The target is a bacterial HTH arsR-type domain-containing protein, and the starting design is an 83-residue minibinder. All structures and binding effects here are computed; none has been measured.

Target: MSDSCENLDTYSPLTVTISDTEKRAKIFAALGDPTRLRMIEMLAQQKEMSGSEVASQAGISLALFCHHSKILAEAGLINIRKDGQTKYNSINWNILKECFQRLMQSDLKKQ

Starting design: QKELKMSKKLKKLMKETEKEVKSFEDALEAYRKLMKMPWTEDEERAIYIFFARFFAAYGEEYFEEHYGEEGAKLFAKLKKKSQ

The predicted pose of the binder on its target:
């Protein structure tokens, strides 16, 4: 796998608009599940939580937690910090802020 | 562990908002009104989480309205794939 993947950080209005639409769709889809919403609400109340803590409080198996956490992480909604044998999950607040800011900008340009 | 701290004012506005929002447009207008007010960082974060569920629940409506049928299909496909 090449480390020189196509870089979406190269700014242009068209590139940003296309990436923004797909990114926003992925974020909303990731949030469009009751279990993942519950996980996000739990993580919002604490700085971070281990995977076992989230699974326990959400009332789901660790396997189901791993499935949902992968979806959230792939959308950029959570960060995972490894500390020894434990992985700690936290919300990526900048991604949510950017998503909602661009949502407001898109609506203002609605035709 | 740190928790998001929310004022009584924000909690009251959220309860009122939950009763009033029936569409993506309702959610967006409510969000716009709330974000014109000064909030702490913790309160802004609470607002993001509170509105995330409305924007997600009405996401197909949003993508169809702003990006047409193809946007709605993209969102529906991603939502199905993430089940």
């Amino acid at each position: 796998m090449s480390d020189s993947c196509e870089n979406l950080d190269t700014y242009s209005p068209l590139t940003v608009t296309i990436s923004d639409t797909e990114k926003r769709a992925k974020i909303f889809a990731a949030l469009g599940d009751p279990t993942r919403l519950r996980m996000i609400e739990m993580l919002a109340q604490q700085k971070e939580m281990s995977g076992s803590e989230v699974a326990s409080q959400a009332g789901i198996s660790l396997a189901l937690f791993c499935h949902h956490s992968k979806i959230l992480a792939e959308a950029g909604l959570i960060n995972i910090r490894k500390d020894g044998q434990t992985k700690y999950n936290s919300i990526n607040w900048n991604i949510l802020k950017e998503c909602f800011q661009r949502l407001m900008q898109s609506d203002l340009k609605k035709q | 562990q740190k928790e998001l701290k929310m004022s009584k004012k924000l909690k009251k506005l959220m309860k009122e908002t939950e009763k009033e929002v029936k569409s993506f447009e309702d959610a967006l207008e409510a969000y716009r009104k709330l974000m014109k007010m000064p909030w702490t960082e913790d309160e802004e974060r609470a607002i993001y989480i509170f509105f995330a569920r409305f924007f997600a629940a009405y996401g197909e409506e949003y993508f169809e309205e702003h990006y047409g049928e193809e946007g709605a299909k993209l969102f529906a496909k991603l939502k199905k794939k993430s089940q």

The binder's second and third helices cover a hydrophobic patch formed by target F28, L31, F100, L103 and M104. The third also reaches target W93 and R24, while the fourth lies along target A25 and A29. Each mutant is made from, and compared with, the running best, initially this design. Mutations are always in the binder, and the residues they contact are the target's.

Q: What do R45D and Y62F do together?

A: The mutant is predicted to bind much more weakly. In helix 3, D45 still touches W93 but reverses the charge. F62 stays against F28 and L103 but, lacking a hydroxyl, loses its hydrogen bond to R24. Either change could be responsible.

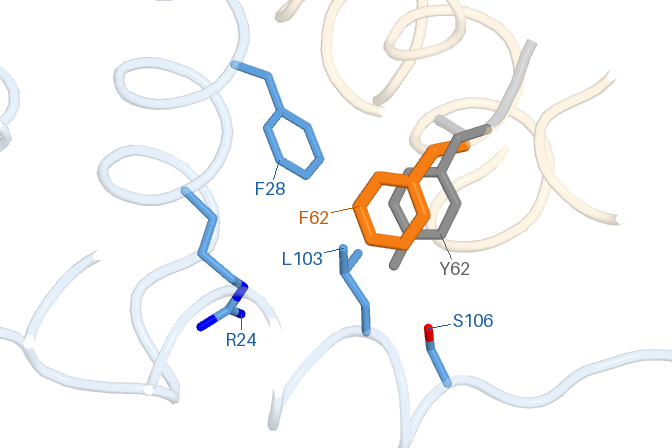
Y62F near target R24, F28 and L103, with the old side chain gray, the new one orange and target residues blue. The close-ups each come from a single predicted structure, whose polar contacts are dashed; only those that persist from model to model count as bonds in the text.

Q: How does K2R with Y48F fare?

A: Predicted binding is about the same. Position 2, in the opening loop, only grazes the target either way. In helix 3, F48 loses W93 but keeps K97 and F100, suggesting that the tyrosine hydroxyl is dispensable.

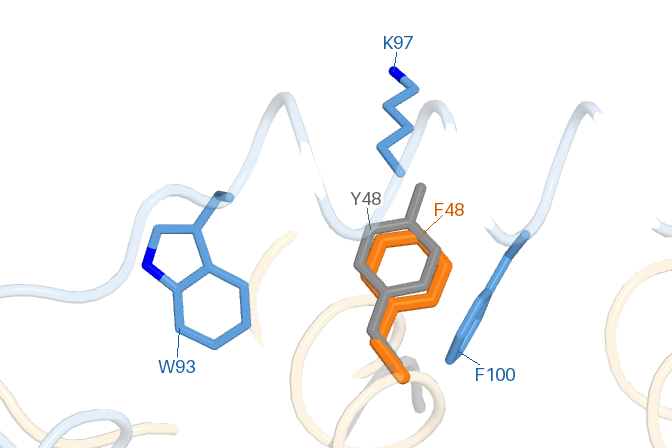
Y48F beside target W93, K97 and F100.

Q: What about H66E and S82A?

A: This mutant is predicted to bind more tightly and becomes the running best. At the end of helix 4, alanine gives up serine's side-chain hydrogen bond to R36 and its contact with I71, but keeps the backbone bond to R36 and settles against A29. In helix 3, E66 skims K109, where H66 skimmed K110. Better nonpolar fit or an acid near lysines might explain the gain.

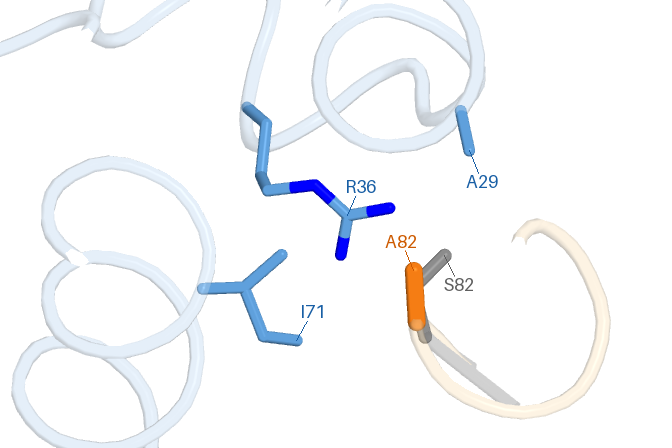
S82A among target A29, R36 and I71.

Q: What happens with F63E and Y67E?

A: The design is predicted to bind more weakly. F63, in helix 3, lay across T21, R24, A25 and F28, whereas glutamate makes no lasting contact. E67 retains T21 but loses the hydrogen bond to R24. Charge apparently cannot replace the ring packing here, even beside an arginine.

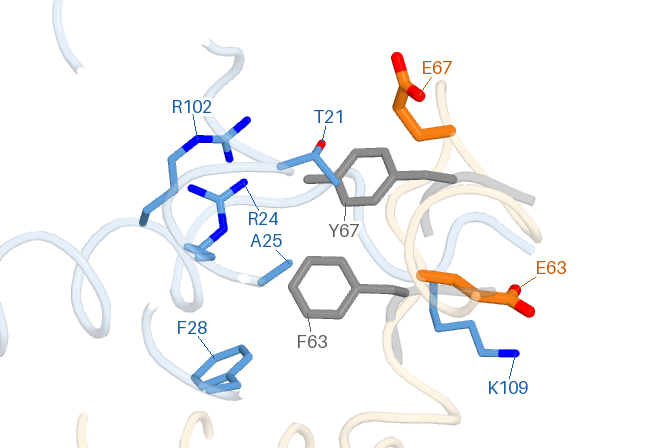
F63E and Y67E with target T21, R24, A25 and F28.

Q: And Y62W with Q83H?

A: Weaker binding is predicted. The bulkier W62 loses the hydrogen bond to R24 and the packing against F28 and L103. At the binder's tail, H83 loses the backbone hydrogen bond to H67. Both losses may contribute.

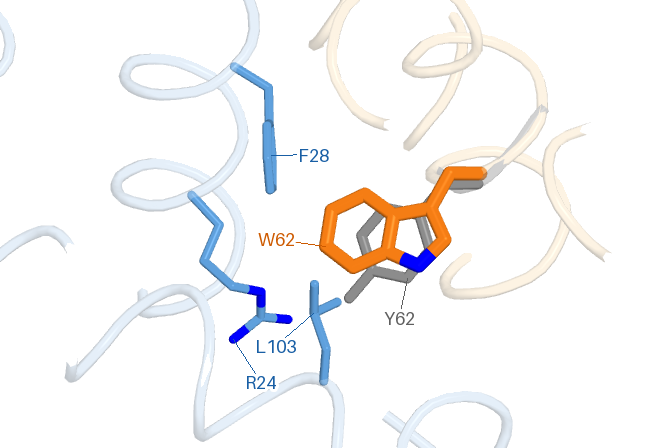
Y62W near target R24, F28 and L103.

Q: What comes of Y67N and A82D?

A: The prediction is essentially unchanged. N67 hydrogen-bonds to T21 instead of R24, and D82 trades A29 for I71 while keeping its backbone bond to R36. Binder E66 also gains a salt bridge to R102. These exchanges seem to balance.

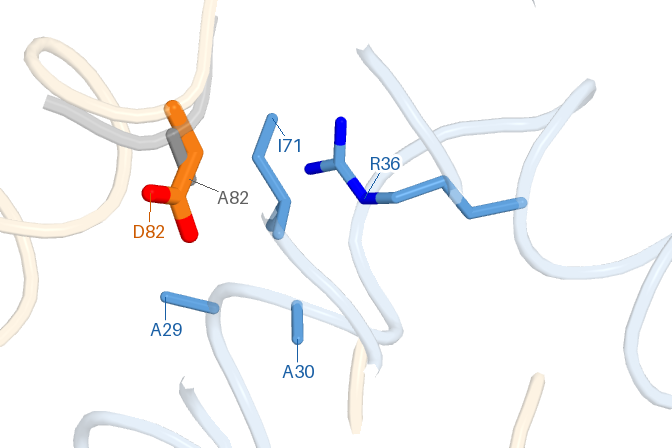
A82D beside target A29, R36 and I71.

Q: What if Y48F is paired with K79A?

A: The mutant is predicted to bind about as tightly as the running best. Both rings at 48 lie against L96, K97 and F100, again suggesting that nonpolar surface is what counts. Position 79, in helix 4, merely brushes A29 before and after.

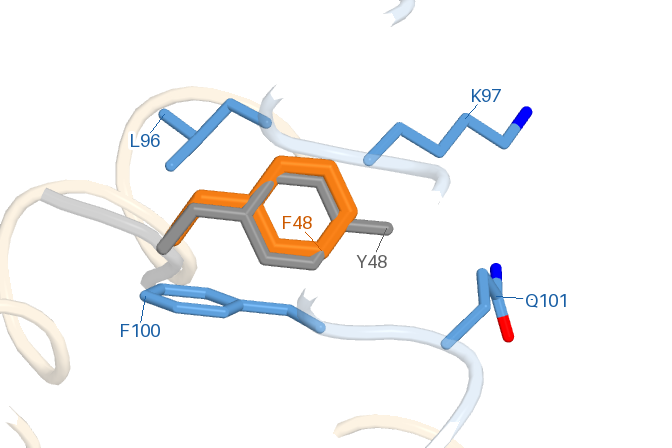
Y48F with target L96, K97 and F100.

Q: How do Y48K and A82L fare?

A: The design is predicted to bind far more weakly, and no reliable bound arrangement emerges. Lysine would put a positive charge near K97 and the nonpolar L96 and F100, while leucine might crowd the spot where alanine met A29. Both explanations are conjecture.

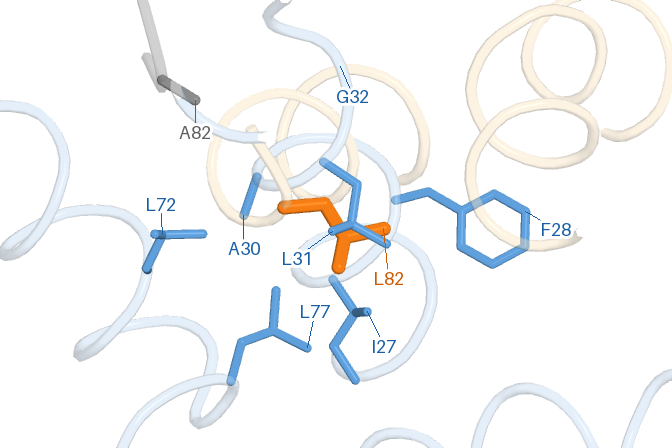
A82L laid onto the earlier design's pose, with target F28, A30, L31 and G32.

Q: What follows from M35P and F75R?

A: Predicted binding is much weaker. P35 loses methionine's contact with M104, and proline may disturb helix 2. In helix 4, F75 covered A25, F28 and A29, but arginine reaches only A25, its charge probably ill suited to this nonpolar surface.

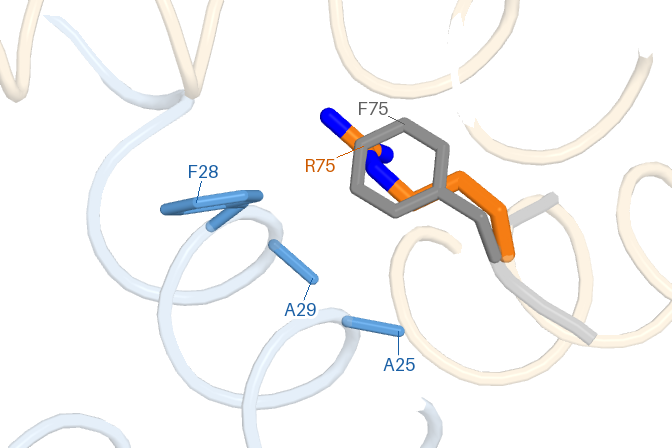
F75R near target A25, F28 and A29.

Q: What do F55A and F75G do?

A: The mutant is predicted to bind more weakly. In helix 3, A55 keeps F28 but no longer reaches F100 or L103, and G75 has no side chain to pack. Binder F24 and F51 pick up contacts on the same patch, apparently too little to compensate.

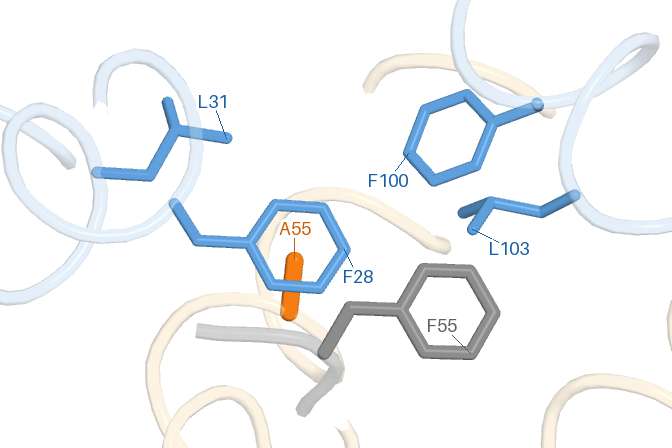
F55A among target F28, F100 and L103.

Q: What about F63L with Q83N?

A: Here the design is predicted to bind more weakly. Leucine retains A25 but loses T21, R24 and F28, and N83 loses the backbone hydrogen bond to H67. Position 63 may need a ring's breadth as well as hydrophobicity.

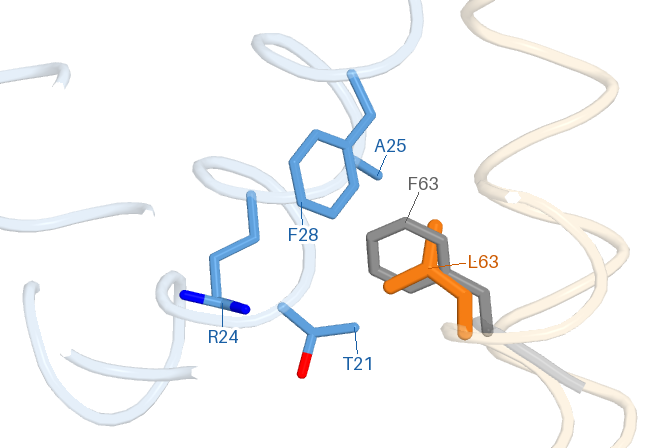
F63L beside target T21, R24, A25 and F28.

Q: What is the effect of R45E and A82S?

A: The mutant is predicted to bind much more weakly. E45 leaves W93 for a salt bridge with R38, and binder L4 and R53 lose their packing against A44 and L37. S82 regains its original contacts, giving up A29. Both mutants with an acid at 45 fare poorly, hinting that arginine suits the tryptophan ring, though neither isolates that change.

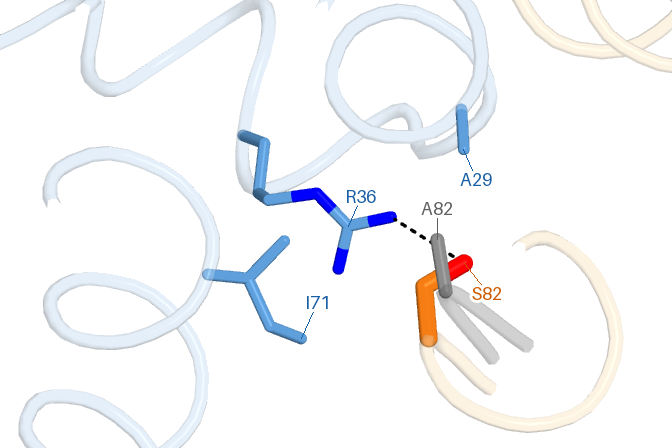
A82S with target A29, R36 and I71.

Q: And E65A with E66F?

A: Little changes in predicted binding. A65, in helix 3, loses a salt bridge to K110, and F66 only grazes Q105, D107 and K109. These positions face the target's tail and seem peripheral, which casts doubt on charge at 66 as the source of the earlier gain.

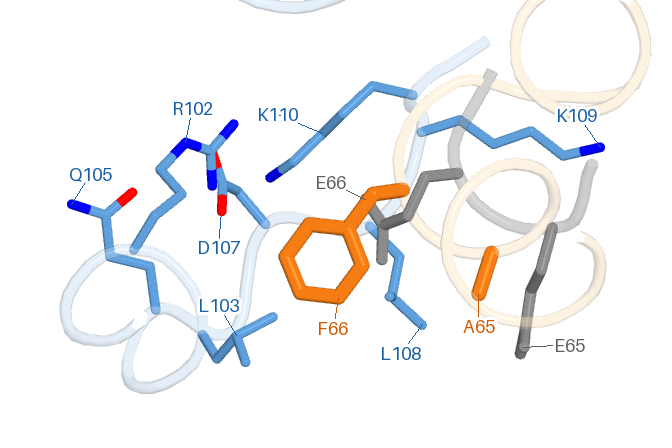
E66F and E65A near target Q105, D107, K109 and K110.

Q: What happens with I49T and F63L?

A: Far weaker binding is predicted, with no dependable placement on the target. I49, in helix 3, rested against E41, A44 and W93, and threonine is smaller and more polar. Together with the lost ring at 63, that could loosen two separate parts of the interface.

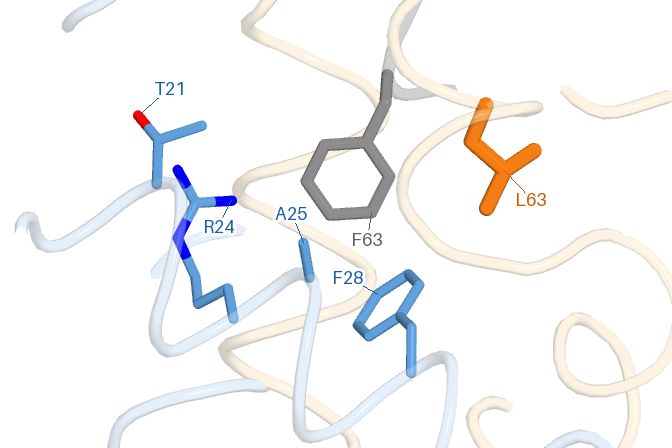
F63L laid onto the earlier design's pose, beside target T21, R24, A25 and F28.

Q: How does E3M with F75M fare?

A: This mutant is predicted to bind far more weakly, and its position on the target is uncertain. In the opening loop, E3 lay against Q45 and shared a backbone hydrogen bond with it. Flexible methionine might cover A25, F28 and A29 less well than F75, but the contacts cannot explain so large a drop.

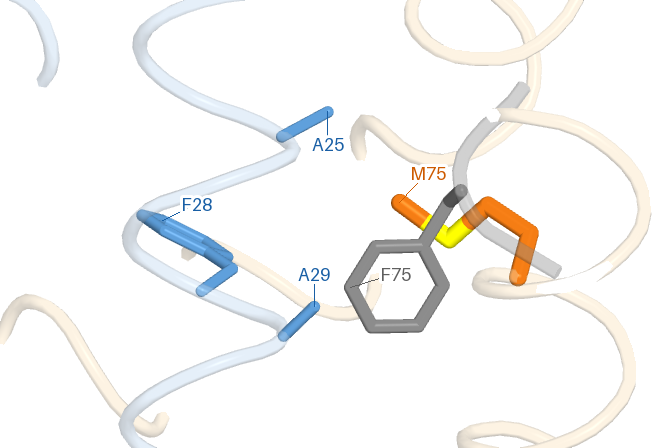
F75M laid onto the earlier design's pose, with target A25, F28 and A29.

Q: What comes of F63Y and F75L?

A: Predicted binding holds about steady. Y63 loses R24 but stays against T21, A25 and F28, adding hydrogen bonds to the backbone of T21 and A25. L75 reaches the same residues as phenylalanine, so position 75 apparently needs nonpolar coverage more than a ring.

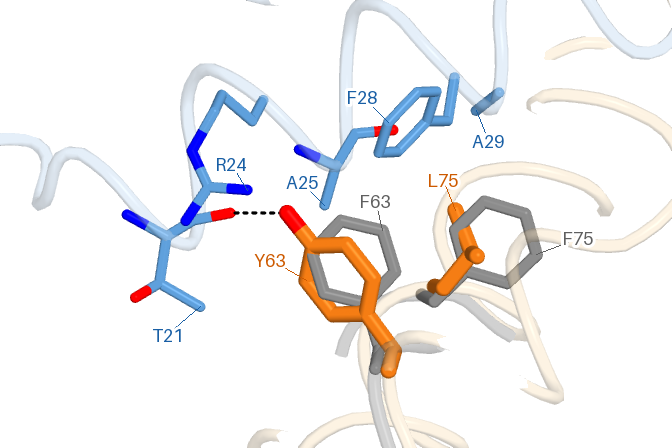
F63Y and F75L with target T21, A25, F28 and A29.

Q: What do Y48M and L78A do?

A: The mutant is predicted to bind more tightly and becomes the running best. M48 keeps L96, K97 and F100 and adds W93, perhaps because its flexible chain follows this surface well. In helix 4, A78 keeps A25 and releases K26. Elsewhere, binder F24 gains F28 and L103, and binder R32 hydrogen-bonds to the backbone of M104. Neither mutation can be credited alone.

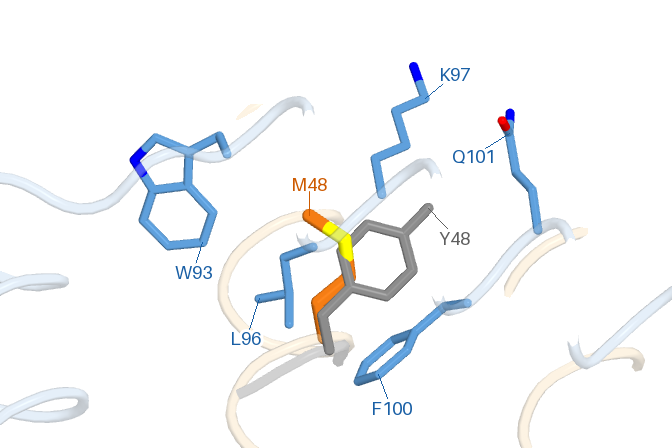
Y48M among target W93, L96, K97 and F100.

That mutant is the best design overall. It carries H66E, S82A, Y48M and L78A, and is predicted to bind much more tightly than the starting design, with a confidently modelled interface.

Final design: QKELKMSKKLKKLMKETEKEVKSFEDALEAYRKLMKMPWTEDEERAIMIFFARFFAAYGEEYFEEEYGEEGAKLFAKAKKKAQ

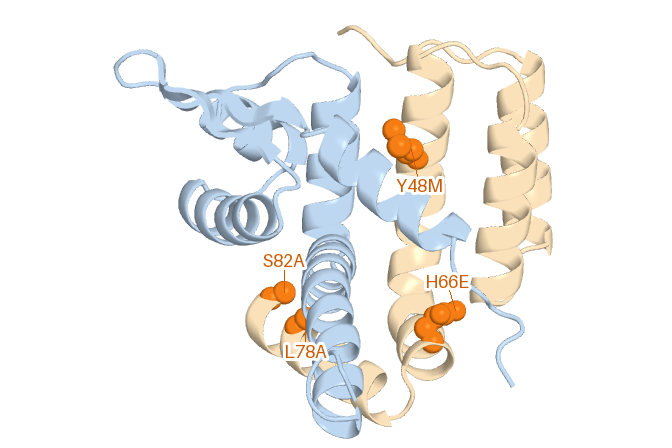
The final complex, with the target pale blue, the binder pale orange and side chains that differ from the start as orange spheres.

The predictions favor broad nonpolar coverage of target F28, F100, L103 and M104, supplied by binder F24, L28, Y31, F55 and Y62. Along target T21 to A29, they favor an aromatic ring at binder 63 and phenylalanine or leucine at 75. Around target W93, they favor binder R45, I49 and an uncharged, largely nonpolar residue at 48, with methionine in the best design. Binder Y62 and Q83 are worth keeping for their hydrogen bonds to target R24 and H67. Alanine suits binder 78 and 82, while 2, 65, 66, 67 and 79 appear more tolerant.

Because every mutation comes in a pair, the cautions are inferences. The predictions disfavor acids at binder 45, charge at 48, 63 or 75, proline at 35, and loss of the nonpolar bulk at 49, 55, 63 and 75.